Engineer: The target is a PorT family protein from a Flavobacteriaceae bacterium.

Target sequence: MKKFQLFIAVALFGMTFAVAQDVSFAATAGYVSGHQKVESAGFEASGSESGVFVGGLADIAVSDKFHVQPELVFSAISDFNSLTMPIMAKFYVADSFNLQAGPTLNYVLEESGDETTNFGILVGGGAGYDFGDKWFAQARYNFQINDYYTGDASDTSNKINMLTIGVGYKFN

Starting binder sequence: SEEELIKKVEKVAEEELKESAEIFEKVYEALKKKNKKKGKKGGIDDFPPEDIIVLMVTAFLLIVNLLAKVAQVIRSQ

Predicted starting complex, target first:
């Protein structure tokens, strides 16, 4: 209960910044596909799983053509839930069309083992399209640059790359 | 001038980052203290998912604040 109250208070503090002319807040939702590749002792297994995401973002216009867009996204992929924070640079190459690139922090909410981490650090890019002032779509592909495996075996790795396709609605 | 803008941006970013780090540290330490119980060390590995969510929401809001203030400085030139 107290933690929920703290969350609400921090969210309300963040809403104070929603009145800034350079910042638009949006809700977003869509499709996520994770492609996992696990290697160990010359053995390889890979596969893809799909799911959905929902989240929020702040679209911060640094200039008319250059925006920075932090996001906080909850993803559900089969048996795995993740909390994801993309921080994307957006560069408008046409009035409604932008190219995107940036880092993403991912936290897998499932329990990890002794030689694994719950944190993923990804980098990637994509594109977005604005449908008027409120609705937009965006698609991205992100490559994991760290390893979920944290042990000492040099022939072992566990990485997940992510494809996202989503839509969003700007409140202001 | 461009040099003046870069220095102003750096100053605002450094000040906001310091303040953000202090706030984040306070939230982290409060959660760490809460999670120091039976058999737990209180490190981030011992945090339940709800506490990780609190940390990431806190970080998100602090990042939004930082970026919004930097953007405001840049646009005011």
């Amino acid at each position: 209960m107290k933690k929920f109250q703290l969350f609400i208070a921090v969210a309300l503090f963040g809403m104070t910044f929603a009145v800034a002319q350079d910042v638009s807040f949006a809700a977003t939702a869509g499709y996520v596909s994770g492609h996992q590749k696990v290697e160990s002792a010359g053995f390889e297994a890979s596969g893809s799983e799909s799911g959905v995401f929902v989240g929020g973002l702040a679209d911060i216009a640094v200039s008319d053509k250059f925006h920075v867009q932090p996001e906080l996204v909850f993803s559900a992929i089969s048996d795995f839930n993740s909390l994801t924070m993309p921080i994307m640079a957006k560069f408008y190459v046409a009035d409604s069309f932008n190219l995107q690139a940036g880092p993403t922090l991912n936290y897998v909410l499932e329990e990890s083992g002794d030689e694994t981490t719950n944190f993923g650090i990804l980098v990637g890019g994509g594109a977005g399209y604005d449908f008027g002032d409120k609705w937009f779509a965006q698609a991205r592909y992100n490559f994991q640059i760290n390893d979920y495996y944290t042990g000492d075996a040099s022939d072992t790795s566990n990485k997940i790359n992510m494809l996202t396709i989503g839509v969003g609605y700007k409140f202001n | 001038s461009e040099e003046e803008l870069i220095k102003k941006v750096e100053k605002v970013a450094e000040e906001e980052l310091k303040e953000s780090a202090e706030i984040f540290e306070k939230v982290y330490e409060a959660l760490k203290k809460k999670n120091k119980k039976k058999g737990k060390k209180g490190g981030i590995d011992d945090f339940p998912p709800e506490d990780i969510i609190v940390l990431m929401v806190t970080a998100f809001l602090l990042i939004v604040n930082l970026l919004a203030k930097v953007a405001q400085v840049i646009r005011s030139q």

Analyst: Nothing here is measured; every structure and every effect on binding is a model's prediction.

Engineer: In the first trial, is K69R bad news for predicted binding?

Analyst: No, it's good news, and the variant becomes the incumbent. In the binder's second helix, K69 only grazes target F17, whereas R69 rests against target V19. Arginine's longer reach may help while keeping the charge. Elsewhere, binder I44 loses contact with target F119.

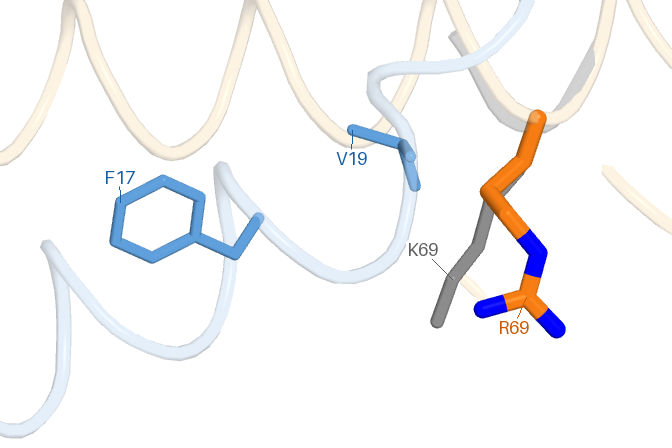
K69R beside target F17 and V19, with the old side chain gray, the new one orange and target residues blue. Each close-up shows one of several predicted models, with close polar atoms joined by dashes; a bond that most other predictions lack is treated as absent in the text.

Engineer: Claim: the A59L variant and the incumbent are predicted to bind about equally. True or false?

Analyst: False; the variant does better and is carried forward. A59, in the second helix, hardly reaches M85 on a target strand, while leucine packs against it. The larger hydrophobic group probably fills a gap, although binder I53 loosens from target L83.

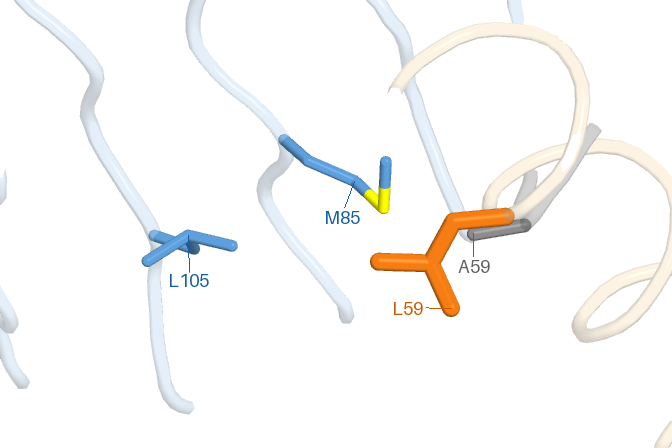
A59L with target M85 and L105.

Engineer: Up, down or flat: modelled binding after L61F?

Analyst: Flat, so leucine stays. In this complex, neither side chain at this second-helix position holds a steady contact with the target.

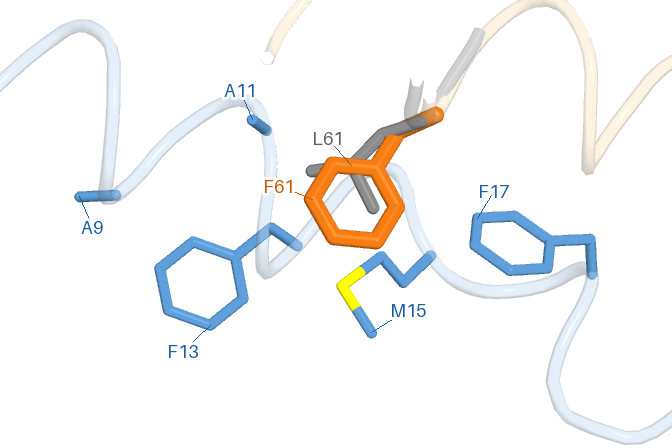
L61F with target A9, A11, F13, M15 and F17.

Engineer: Does R75L hurt predicted binding?

Analyst: Yes, badly, and it is dropped. Near the end of the second helix, R75 lies against target loop residues D22 and V62 and forms salt bridges with D22 and D64. Leucine cannot pair with those acids, which may be why the variant has no reliable placement on the target.

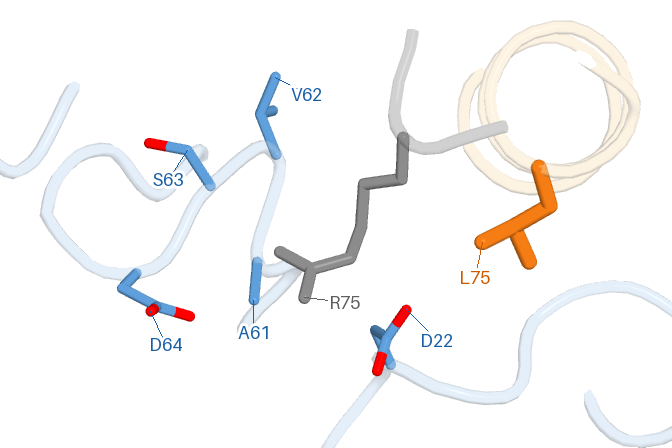
R75L laid onto the earlier pose, with target D22, A61, V62, S63 and D64.

Engineer: True or false: Q77N leaves expected binding about where it is.

Analyst: True, and the incumbent stands. The binder's last residue has no lasting hold on the target as either amide. Binder I53 regains target L83, without evident benefit.

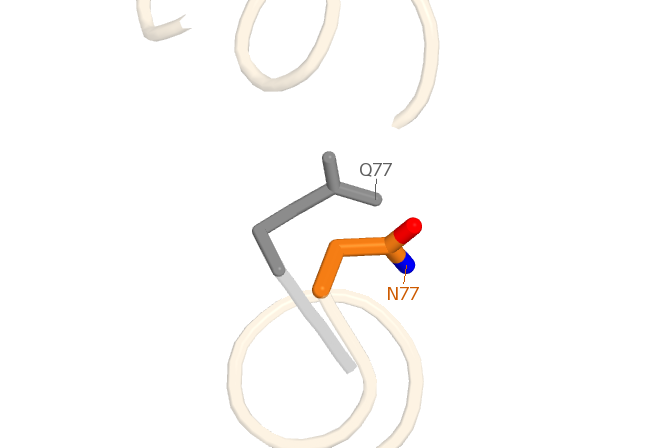
Q77N, with no target residue near enough to draw.

Engineer: Which way does predicted binding go with L59W: up, down or flat?

Analyst: Down, so L59 remains. Tryptophan still meets target M85, and binder I53 and I63 even gain contacts with target L83 and P70. The contacts don't explain the decline, though the rigid indole may be too bulky for a spot that suits leucine.

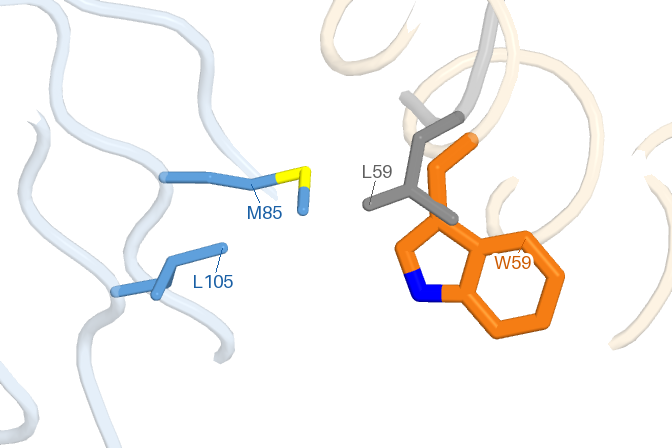
L59W with target M85 and L105.

Engineer: Is I53L bad news for modelled binding?

Analyst: Yes, very bad, and isoleucine is kept. In the incumbent, this second-helix residue only brushes target L83, yet with leucine the model finds no convincing pose. So light a contact doesn't account for that; isoleucine's branching near the backbone may matter.

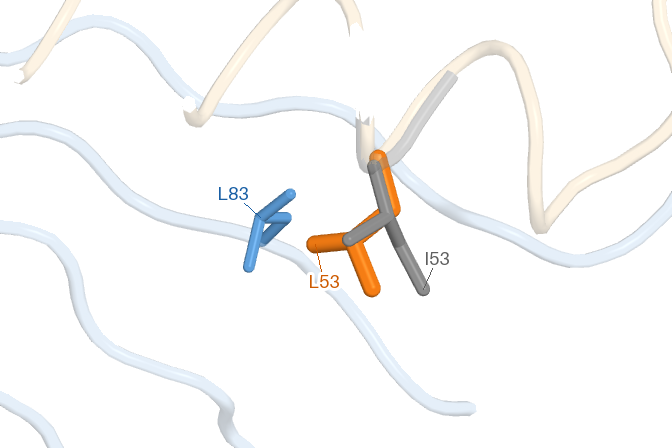
I53L laid onto the earlier pose, with target L83.

Engineer: Claim: the L61R variant matches the incumbent in predicted binding. True or false?

Analyst: False; it is far worse and is discarded. Neither residue has a steady target contact, but the binder shifts position. Since phenylalanine is tolerated here, I suspect the charge is unwelcome near the target's hydrophobic N-terminal stretch.

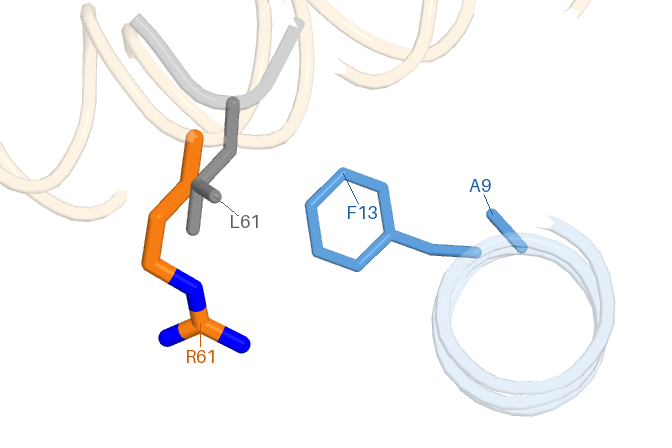
L61R with target A9 and F13.

Engineer: Expected binding after F60L: up, down or flat?

Analyst: Sharply down, so F60 stays. From the middle of the second helix, its ring covers target L57, P70, E71, L72 and M85. With leucine, the binder adopts a different pose, where L60 meets target G56 and F171. The broad ring seems to anchor the helix on the strands in a way the smaller side chain cannot.

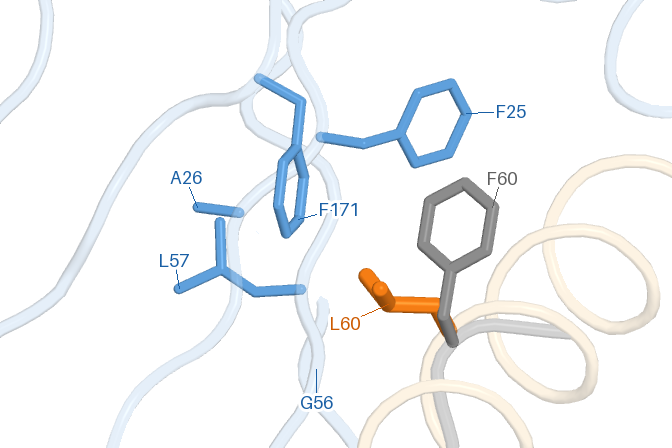
F60L with the old binder laid onto the new pose, showing target F25, A26, G56, L57 and F171.

Engineer: Does predicted binding suffer with L31I?

Analyst: No, it neither suffers nor gains, and the mutation is left out. Position 31, in the binder's first helix, keeps no regular contact with the target as either isomer.

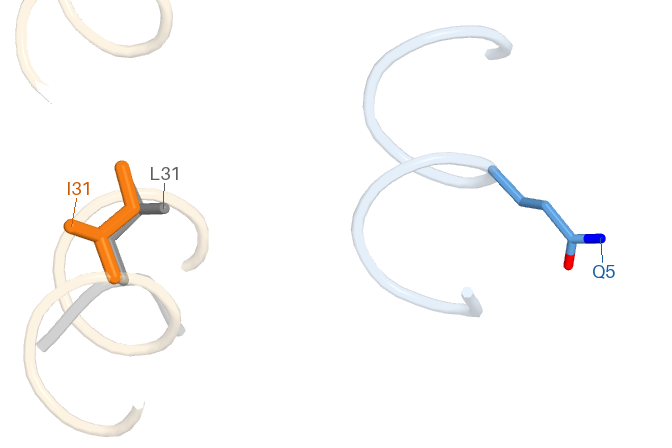
L31I with target Q5.

Engineer: True or false: the L59I variant and the incumbent bind about equally in the model.

Analyst: True, so leucine is retained. Isoleucine also packs against target M85, and binder K34 picks up target M1. With alanine and tryptophan both poorer than leucine, the position appears to prefer a medium-sized aliphatic group.

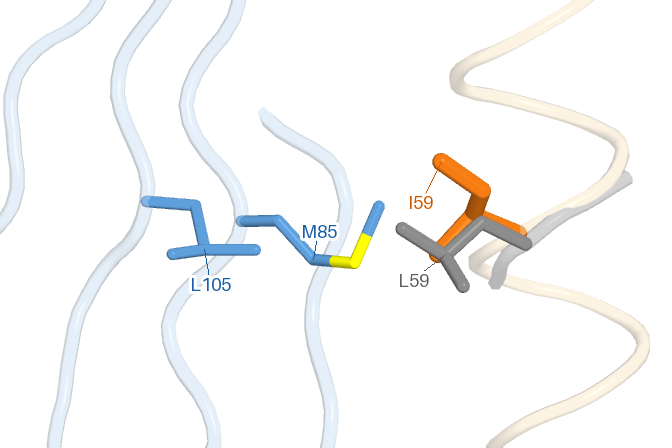
L59I with target M85 and L105.

Engineer: Up, down or flat for predicted binding with L67F?

Analyst: Up, making this the new incumbent. In the second helix, L67 touches target V68 and P70; phenylalanine keeps V68 and trades P70 for I60. Binder I52, I53 and I63 gain target F119, L83 and P70 respectively, while binder M56, V64 and I74 lose target L72, P70 and V62. The ring may suit this hydrophobic strand surface better, but the gain could also come from the wider repacking.

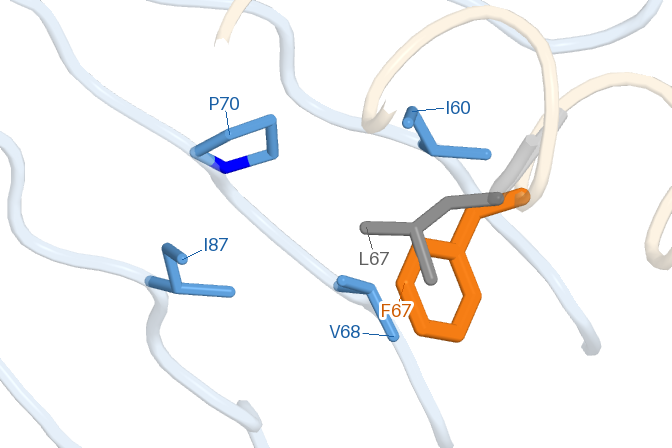
L67F with target I60, V68, P70 and I87.

Engineer: On this incumbent, is L61F bad news for expected binding?

Analyst: No, neither good nor bad, and it is not adopted. L61 now leans on M15 in a target helix, whereas phenylalanine only skims target L12 and M15. The extra bulk apparently adds no useful packing.

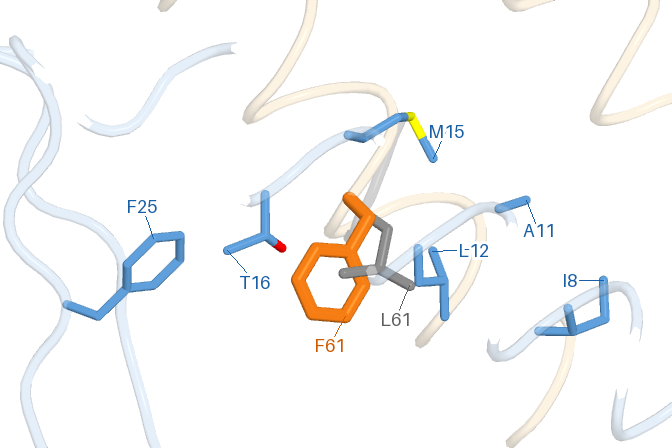
L61F with target I8, A11, L12, M15, T16 and F25.

Engineer: Claim: adding Q77N to this incumbent leaves predicted binding about equal. True or false?

Analyst: True, and glutamine stays. Shortening the terminal side chain again neither makes nor breaks a steady contact there.

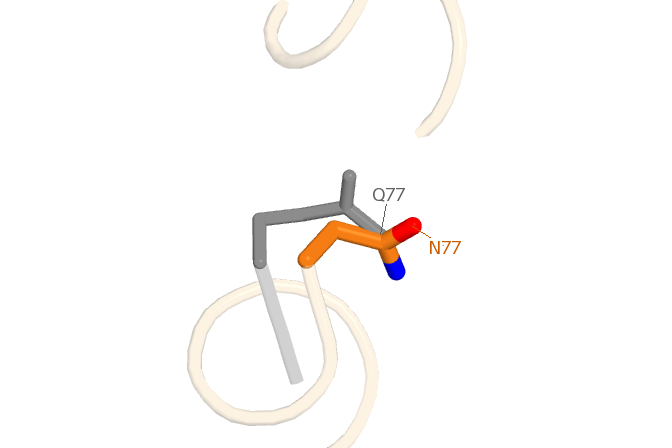
Q77N, with no target residue within drawing range.

Engineer: And modelled binding after L31I on this incumbent: up, down or flat?

Analyst: Flat, so nothing changes. Neither side chain settles against the target, which probably leaves their difference in shape with little to affect.

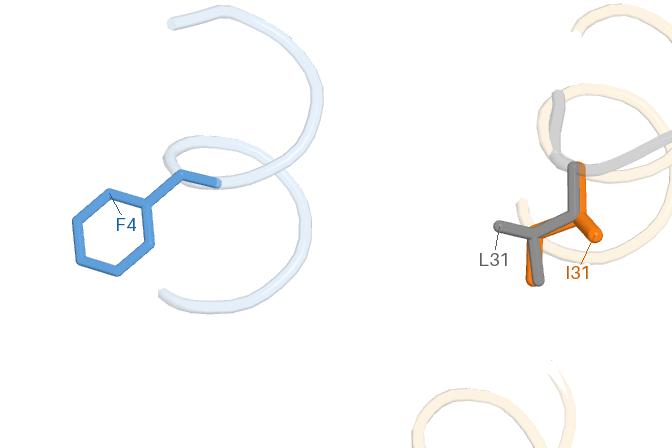
L31I with target F4.

Engineer: Is K26E harmful to predicted binding?

Analyst: No, it makes little difference, and lysine is kept. K26, in the first helix, has no steady partner on the target, while glutamate lies against target F7. A phenyl ring offers that acid no opposite charge, so the new contact may be worth little.

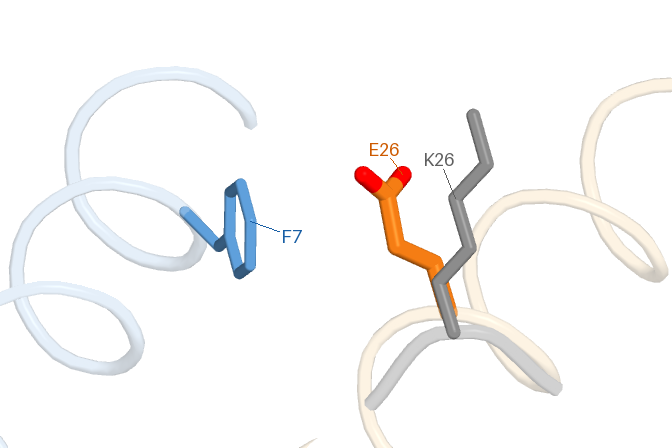
K26E with target F7.

Engineer: Which design comes out best overall?

Analyst: The one carrying A59L+L67F+K69R. It is predicted to bind far better than the start, with a confidently modelled interface.

Final binder sequence: SEEELIKKVEKVAEEELKESAEIFEKVYEALKKKNKKKGKKGGIDDFPPEDIIVLMVTLFLLIVNLFARVAQVIRSQ

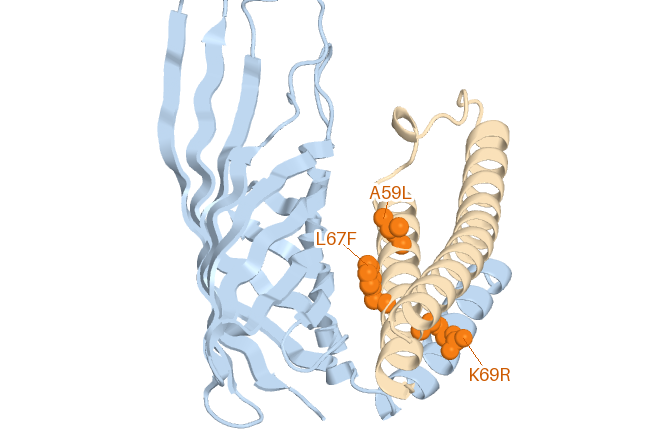
The whole final complex, with the target pale blue, the binder pale orange and the side chains that differ from the start as orange spheres.

Engineer: What does this target want from a binder?

Analyst: The predictions favor a helix that lays a hydrophobic face across the target's strands and ends in a charged anchor. Binder F60 supplies a central aromatic ring over target L57, P70, L72 and M85, and F67 adds another against target I60 and V68. Binder position 59 favors leucine or isoleucine against target M85, and position 53 favors isoleucine, beside target L83 and L109. Binder I52, M56, V57, I63, V64 and A71 extend this face, though none is varied here.

At the helix's end, binder R75 pairs with target D22 and D64 and hydrogen-bonds to the backbone of target A61 and S63. Arginine is also preferred to lysine at binder position 69, although its contact with target V19 does not persist in the final complex. Binder position 61, near target M15, accepts leucine or phenylalanine, and the swaps tried at 26, 31 and 77 matter little.

The predictions argue against shrinking the binder's F60 to leucine, replacing R75 with a hydrophobe, putting arginine at 61 or tryptophan at 59, and treating leucine as a safe substitute for I53.